The target was a STAS domain-containing protein from Chloroflexota.

Target sequence: MSAEFQITVSKQQGRVPVTVLHLQGDVIDANSYGQLEAQVQAVYEAGARNVLLDLTKVKYISSAGLRALHSIFLLLRGDTLAESDQVMKKGLMDGTFKSPHLKLLNPSPTVMETLRTMGFDMFLEVHRNLKDAVASF

Starting binder sequence: SPEEERLRKQMAIIFYAIFDAEEADALMAFVNGEISAEELREALKEEFLEFFSDEDDPEELFEDFVKYLESRR

The predicted pose of the binder on its target:
Amino acid sequence: MSAEFQITVSKQQGRVPVTVLHLQGDVIDANSYGQLEAQVQAVYEAGARNVLLDLTKVKYISSAGLRALHSIFLLLRGDTLAESDQVMKKGLMDGTFKSPHLKLLNPSPTVMETLRTMGFDMFLEVHRNLKDAVASF
Amino acid sequence: SPEEERLRKQMAIIFYAIFDAEEADALMAFVNGEISAEELREALKEEFLEFFSDEDDPEELFEDFVKYLESRR
């Protein structure tokens, strides 16, 4: 089962370039976490700054797998926040601001519950349509 | 509940705002059951209290935050 984890990369041109990572298999162990982190690092080093994780073929992500997701978020956010702490807090609290550089496509109900448990749904956009997701960047 | 929703929002803010890889690692290690609440306090409490200094009782909020995370791991 874990040997079946795969990532396919595609590029979409919206208002800005978007790198889409199509995940297949569950993000549940060091092999899957490591492949995901390594793939994002590789596309980042190649110049990608806007990443969409396609979770259509992902049944679940363990709570430990959220560590990898958060590391990817931090890489794409960068070292310096664009806004003051108060502006960011307000935007996150009222839902008017979320990550501009990392977004999710088609999380299953189980994956969505995992995200909600740790509040990831509040700073990562979730989309159900590829075209809409690409256009949202 | 309203209290859980407030804590979830504050958790999201912390996850978003973390600058230090050590703080991010500690928070996720705690969520995963890999470190103790005391280790989490040592790693994150000062940054949390500073970041939420506009709250009425930031220390109480921090302890509610730790308890919430404990209930989830």
């Amino acid at each position: 089962m874990s040997a079946e984890f795969q990532i396919t990369v595609s590029k979409q041109q919206g208002r800005v370039p978007v790198t889409v990572l199509h995940l297949q298999g569950d993000v549940i162990d060091a092999n899957s976490y490591g492949q995901l982190e390594a793939q994002v690092q590789a596309v980042y080093e190649a110049g990608a700054r806007n990443v969409l994780l396609d979770l259509t073929k992902v049944k679940y992500i363990s709570s430990a797998g959220l560590r990898a997701l958060h590391s990817i978020f931090l890489l794409l956010r960068g070292d310096t926040l664009a806004e003051s702490d108060q502006v960011m807090k307000k935007g996150l609290m009222d839902g008017t601001f979320k990550s501009p550089h990392l977004k999710l496509l088609n999380p299953s109900p189980t994956v969505m519950e995992t995200l909600r448990t740790m509040g990831f749904d509040m700073f990562l956009e979730v989309h159900r349509n590829l075209k809409d997701a690409v256009a949202s960047f | 509940s309203p209290e859980e929703e407030r804590l979830r929002k504050q958790m999201a803010i912390i996850f978003y705002a973390i600058f230090d890889a050590e703080e991010a690692d500690a928070l996720m290690a705690f969520v995963n059951g890999e470190i103790s609440a005391e280790e989490l306090r040592e790693a994150l409490k000062e940054e949390f209290l500073e970041f939420f200094s506009d709250e009425d009782d930031p220390e109480e909020l921090f302890e509610d935050f730790v308890k919430y995370l404990e209930s989830r791991r």

All structures and binding outcomes described here were computed, and no affinity was measured experimentally.

The first variant was A24W+F51D. Binder Ala24 had grazed target His70 and Leu74, while binder Phe51 had packed against target Asp85, Met88 and Lys89. The variant showed reduced predicted binding and was discarded. In a shifted pose, the tryptophan reached target Leu66, Arg67, His70 and Phe120, but the aspartate only brushed target Lys89. Losing the phenylalanine's packing may have outweighed the added surface.

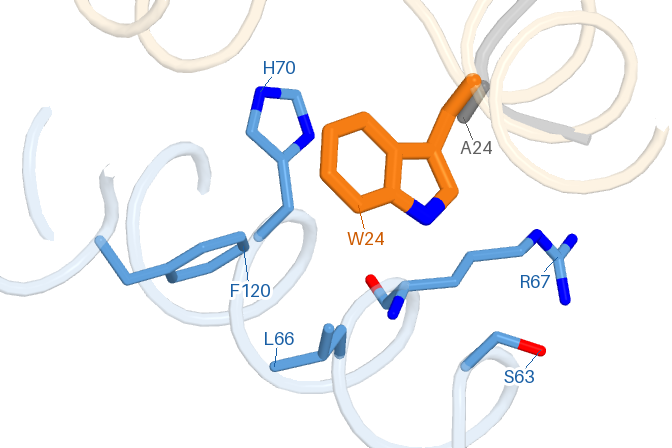
A24W near target Leu66, Arg67, His70 and Phe120, with the two binders superposed, the old side chain gray, the new one orange and target residues blue. These views use one predicted model apiece and draw its polar contacts as dashes; the text follows the consensus of the predictions, so the two can differ.

Q10I+M11A replaced binder Gln10, which had no stable target contact, and binder Met11, which lay against target Met118. Carrying both mutations, the binder was predicted to interact more strongly, and this became the parent sequence. The isoleucine made no lasting contact and the alanine only skimmed target Met118, so the contacts did not explain the gain.

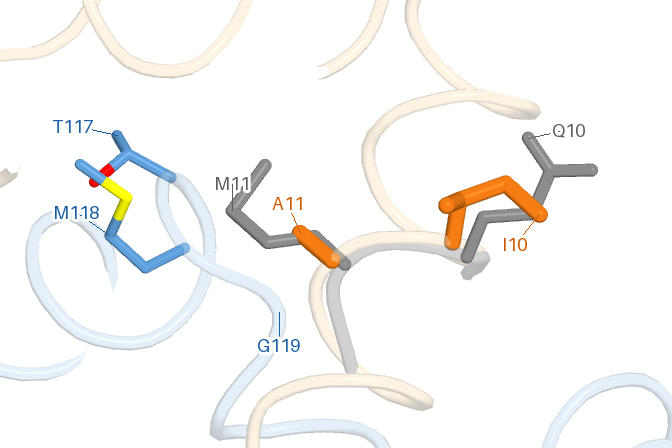
Q10I+M11A near target Thr117, Met118 and Gly119.

F52L+D54E altered two binder residues that met target Lys89, Phe52 through packing and Asp54 through a salt bridge. The predicted effect was a sharp reduction in binding. Neither replacement held a steady contact. Although hydrophobicity and charge were conserved, engaging the lysine probably also depended on side-chain shape and length.

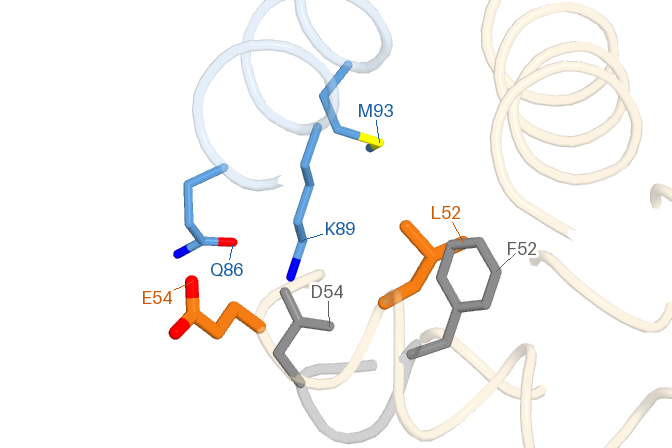
F52L+D54E near target Gln86, Lys89 and Met93.

In Y16F+Y68K, both mutations replaced tyrosines. Binder Tyr16 had packed against target Phe73, Met88, Leu92, Phe97 and Phe123, with a backbone hydrogen bond to target Arg77, and binder Tyr68 had hydrogen-bonded to the backbone of target Thr117. The predicted binding outlook was strongly negative. The pose moved, the phenylalanine settled against target His70, Phe73, Phe120 and Phe123, and the lysine found no partner. Both hydrogen bonds disappeared, so either mutation could have contributed.

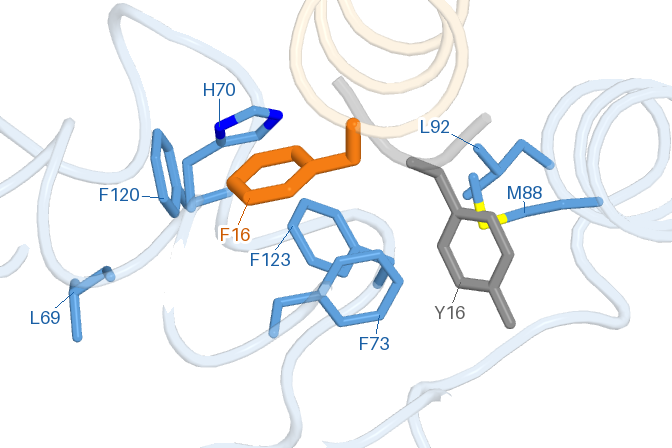
Y16F among target His70, Phe73, Met88, Leu92, Phe120 and Phe123.

A17E+D54N changed binder Ala17, a loop residue resting on target Met88, and binder Asp54, the salt-bridge partner of target Lys89. The pair appeared highly unfavorable to modelled binding. The glutamate lay near target Asp85, and the neutral asparagine lost hold of target Lys89. Adding a repulsion while removing an attraction plausibly accounted for the result.

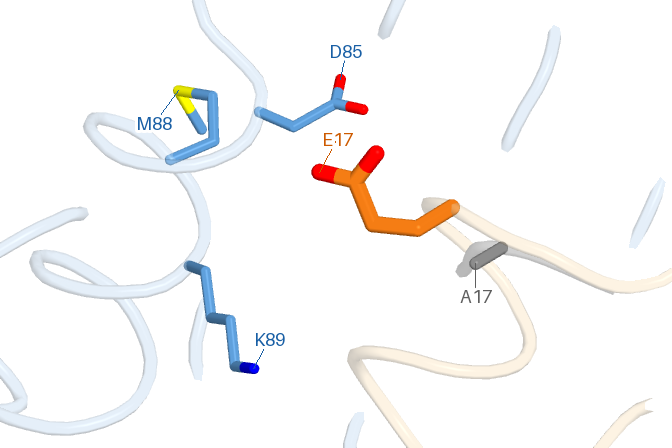
A17E near target Asp85, Met88 and Lys89, with the old binder superposed on the new pose.

F15R+M28A replaced binder Phe15, which sat against target His70, Met118, Phe120 and Phe123, and binder Met28, which contacted target Leu66 and Arg67. This variant showed greatly reduced predicted binding, and no reliable pose emerged. Placing a charge against a largely nonpolar patch while trimming nearby packing was a likely cause.

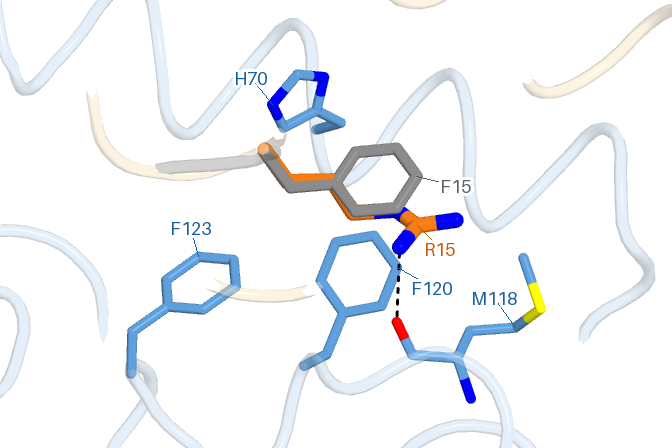
Position 15, the site of F15R, near target His70, Met118, Phe120 and Phe123.

Y16F alone removed the hydroxyl from binder Tyr16, whose neighbors included target Phe73, Met88, Leu92, Phe97 and Phe123. The modelled interaction was much weaker than that of the parent sequence. The ring now met target Phe73, Phe120, Phe123 and Leu124, and both the backbone bond to target Arg77 and the packing of binder Ile18 on target Leu74 were lost. In this background, the hydroxyl may have helped orient the ring.

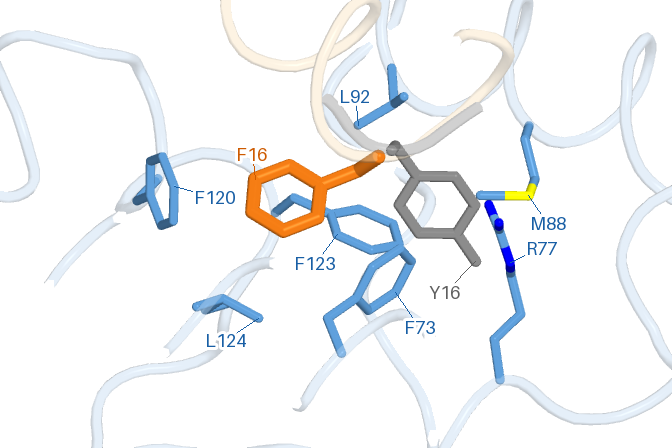
Y16F among target Phe73, Arg77, Met88, Leu92, Phe120, Phe123 and Leu124.

A11P+F51L changed binder Ala11, at the edge of target Met118, and binder Phe51, which covered target Asp85, Met88 and Lys89. Together they were predicted to reduce binding substantially. The proline packed on target Met118, while the leucine kept target Asp85 and Lys89 and added a backbone bond to target Gln86, but no longer reached target Met88. Proline lacks a backbone amide hydrogen and may have strained the binder's first helix.

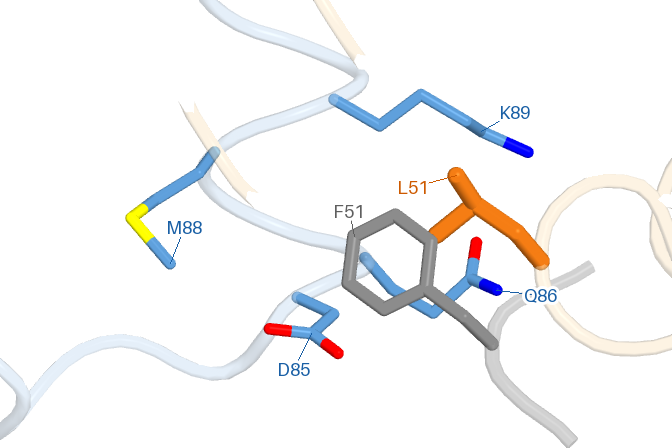
F51L near target Asp85, Gln86, Met88 and Lys89.

R8M replaced binder Arg8, which formed a salt bridge with target Asp121, hydrogen-bonded to the backbone of target Arg116 and packed on target Met122. The outlook for computed binding was very poor. The methionine made no persistent contact, the pose changed, and binder Lys9, Ala12 and Ile13 each lost packing. The arginine's charged, hydrogen-donating tip thus seemed to hold the first helix in register.

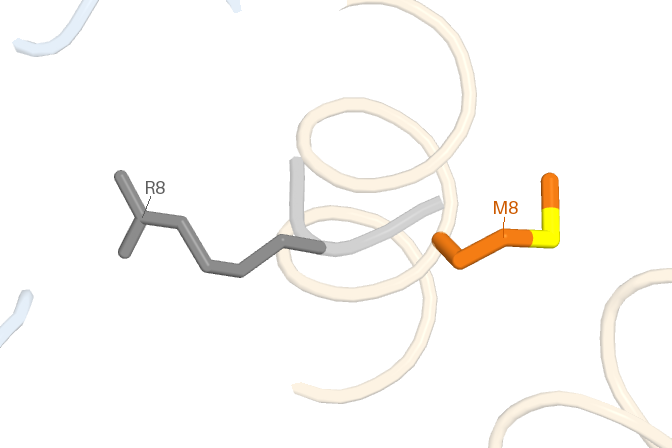
R8M, with the old binder superposed on the new pose and no target residues drawn.

K9Y+Y16D altered binder Lys9, which lay along target Met93 and Met122, and binder Tyr16, in its cluster of nonpolar target residues. The combination appeared severely detrimental to predicted binding. In a displaced pose, the new tyrosine added packing on target Lys89 and Leu92, but the aspartate contacted only target His70, to which it hydrogen-bonded. A carboxylate was probably ill suited to the hydrophobic site it vacated.

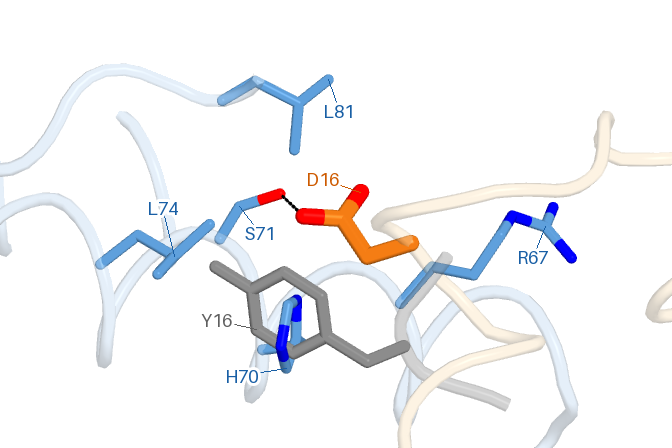
Y16D near target Arg67, His70, Ser71, Leu74 and Leu81, with the old binder superposed on the new pose.

A12S+F52Y added a hydroxyl to binder Ala12, which lay against target Gly119 and Met122, and to binder Phe52, which touched target Lys89. The variant showed lower predicted binding. The serine kept its neighbors and gained target Phe123, whereas the tyrosine made no stable contact. Either the lost lysine packing or a polar group in a tight nonpolar spot could have been responsible.

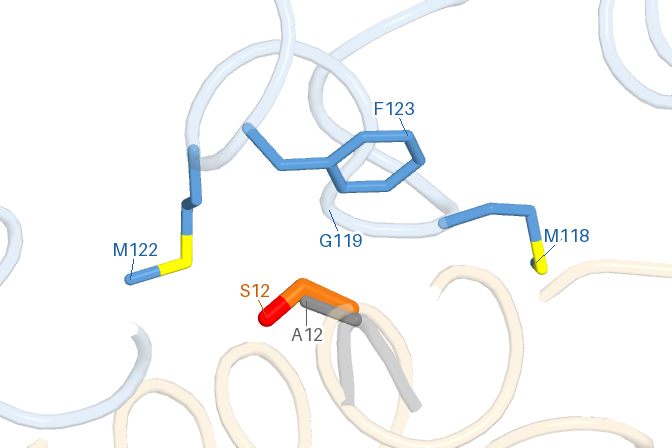
A12S near target Met118, Gly119, Met122 and Phe123.

F15D+L69M replaced binder Phe15, which contacted target His70, Met118, Phe120 and Phe123, and binder Leu69, which also packed on target Met118. With these mutations, the computed interaction was far weaker than that of the parent sequence. The aspartate stayed against target Phe120 and Phe123, and the methionine only grazed target Thr117 and Met118. Burying a charge there was probably costly, as suspected for F15R.

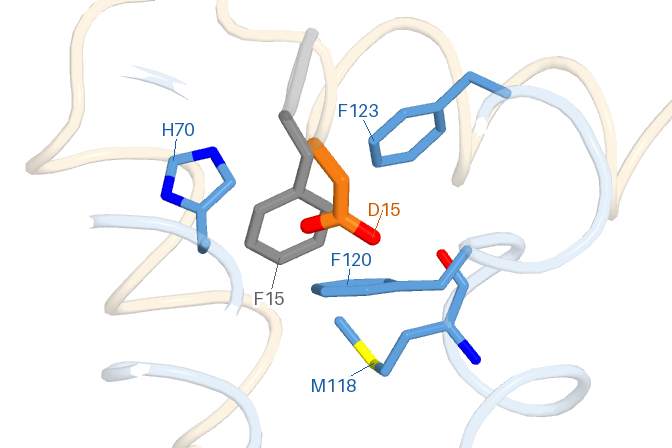
F15D near target His70, Met118, Phe120 and Phe123.

M28F+L69F placed aromatic rings at binder Met28, next to target Leu66 and Arg67, and binder Leu69, next to target Met118. Their net effect was to reduce predicted binding. Binder Phe28 additionally reached target His70, Met118 and Phe120, and binder Phe69 stayed on target Met118, but binder Ile18 lost target Leu74 and Arg77. The added bulk may have disturbed the fit elsewhere.

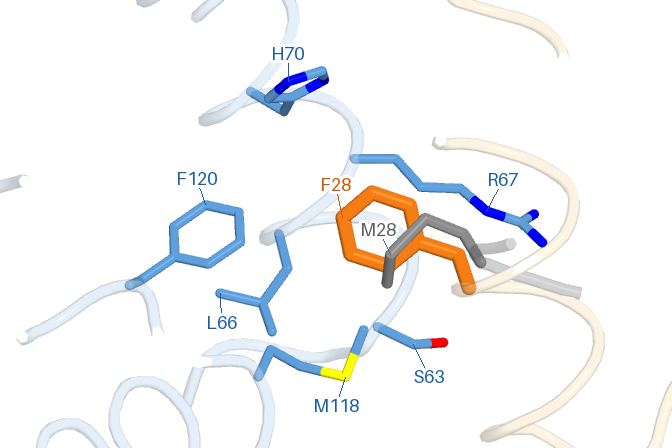
M28F near target Leu66, Arg67, His70, Met118 and Phe120, with the old binder superposed on the new pose.

Y16F+I18E changed binder Tyr16, in the hydrophobic cluster around target Phe73, and binder Ile18, which packed on target Leu74 and bonded through its backbone to target Arg77. The predicted outlook was positive, and the variant became the parent sequence. The pose shifted, with the phenylalanine against target His70, Phe73, Met88, Phe97 and Phe123. The glutamate packed on target Asp85 and bonded to it through its backbone despite their like charges, and binder Ala12 gained a backbone-to-backbone hydrogen bond with target Met118. Since Y16F alone had fared badly, I18E appeared to make the difference, perhaps by favoring the new pose.

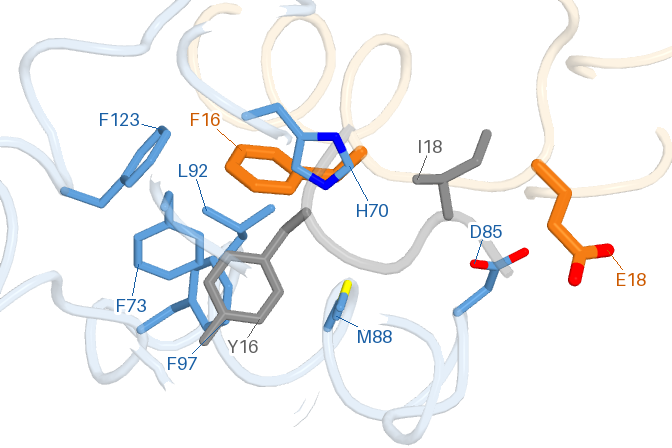
Y16F+I18E among target His70, Phe73, Asp85, Met88, Leu92, Phe97 and Phe123.

F15W+L27F enlarged binder Phe15, by then against target Leu66, Arg67, Met118 and Phe120, and binder Leu27, which touched target Met118. The pair seemed markedly unfavorable to computed binding. The tryptophan traded target Leu66 for His70 and the new phenylalanine stayed on target Met118, but binder Ala12 lost its backbone bond. Larger rings may have kept the two backbones apart.

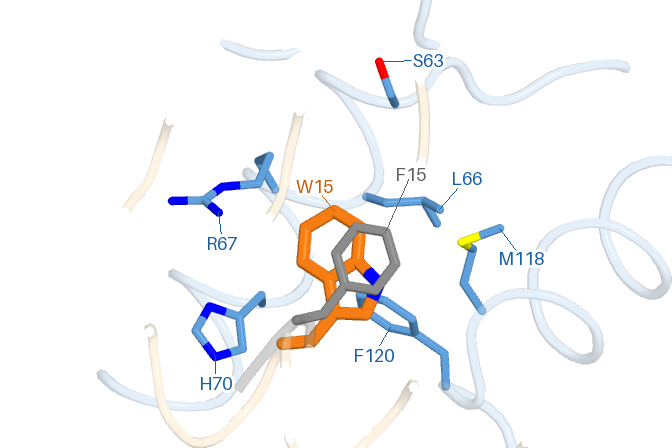
F15W near target Leu66, Arg67, His70, Met118 and Phe120.

R8K+F15R changed binder Arg8, still engaged with target Arg116, Asp121 and Met122, and binder Phe15, on the patch around target Phe120. The variant showed a steep fall in predicted binding and could not be placed with confidence. Lysine offers fewer hydrogen-bond donors than arginine, but the charge at position 15, shared with the earlier variant that lacked a reliable pose, was also suspect.

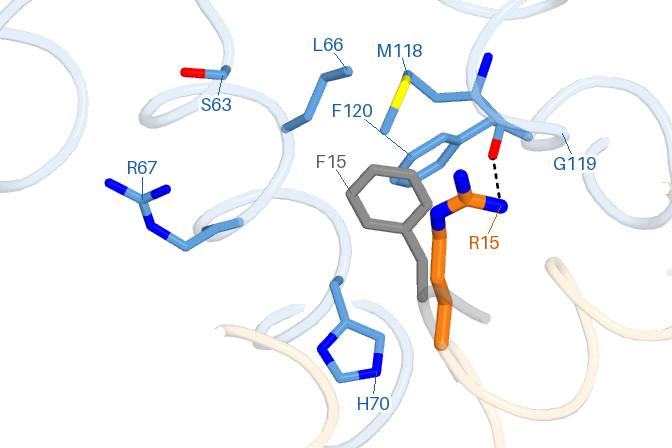
Position 15, the site of F15R, near target Leu66, Arg67, His70, Met118 and Phe120.

A24Q lengthened binder Ala24, which had no steady target contact in the current pose. The modelled interaction was stronger than that of the parent sequence, and the mutation was retained. The glutamine packed along target Arg67 and hydrogen-bonded to it, while binder Glu55 gained a salt bridge with target Lys89. A flexible side chain that accepts hydrogen bonds probably complemented the arginine well.

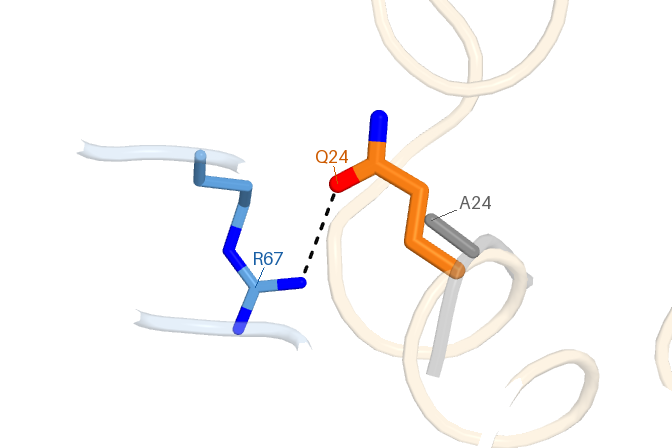
A24Q beside target Arg67.

F16V+F30V shortened binder Phe16, which touched target His70, Phe73, Met88, Leu92, Phe97, Phe120 and Phe123, and binder Phe30, which had no stable target contact. The predicted effect was to boost binding, and both mutations were kept. Binder Val16 retained only target His70, Met88 and Phe123, and binder Val30 remained out of contact. Relief of crowding was possible, but the contacts offered no clear explanation.

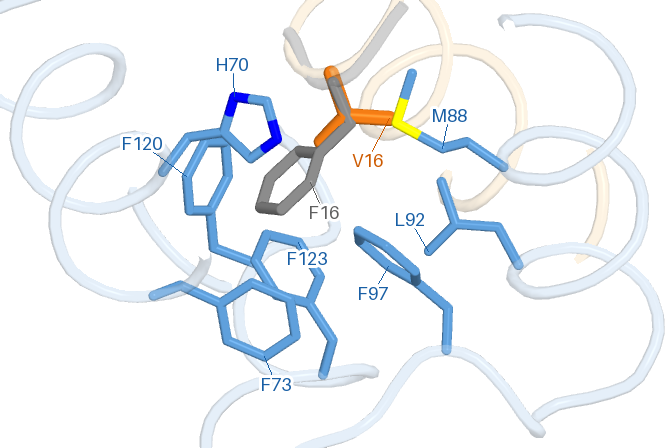
F16V among target His70, Phe73, Met88, Leu92, Phe97, Phe120 and Phe123.

This last variant, Q10I+M11A+Y16V+I18E+A24Q+F30V relative to the start, was the best overall. It had a confidently modelled interface and far better predicted binding than the starting binder.

Final binder sequence: SPEEERLRKIAAIIFVAEFDAEEQDALMAVVNGEISAEELREALKEEFLEFFSDEDDPEELFEDFVKYLESRR

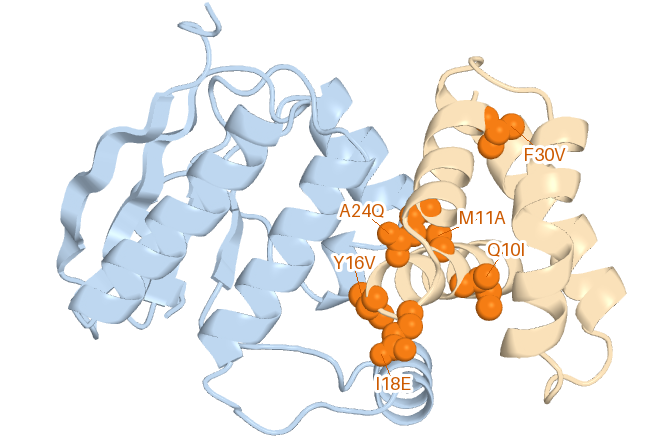
The final complex, with the target pale blue, the binder pale orange and side chains that differ from the start shown as orange spheres.

Overall, the predictions favored a binder whose first helix laid moderately sized nonpolar side chains across the target's hydrophobic surface. Binder Phe15 covered target Leu66, Met118 and Phe120, Ile13 met target Leu92 and Met93, and Val16 met target Met88 and Phe123. Alanines at binder positions 11 and 12 accompanied a close approach to target Met118, which binder Leu27 and Met28 also contacted. The preferred size at position 16 seemed to depend on the pose.

Around this core, the predictions favored matched polar partners: arginine at binder position 8 for target Asp121, Gln24 and Asp25 for target Arg67, and Tyr68 and Arg72 for target Thr117. Target Lys89 was met by binder Phe51 and Phe52 and the carboxylates of binder Asp54 and Glu55, while binder Glu18 supplied a backbone bond to target Asp85.

The predictions disfavored replacing binder Arg8 and, with the caveat that these mutations were tested only in pairs, charges at binder positions 15 and 16, proline in the first helix, larger rings around target Met118 and changes to the residues holding target Lys89.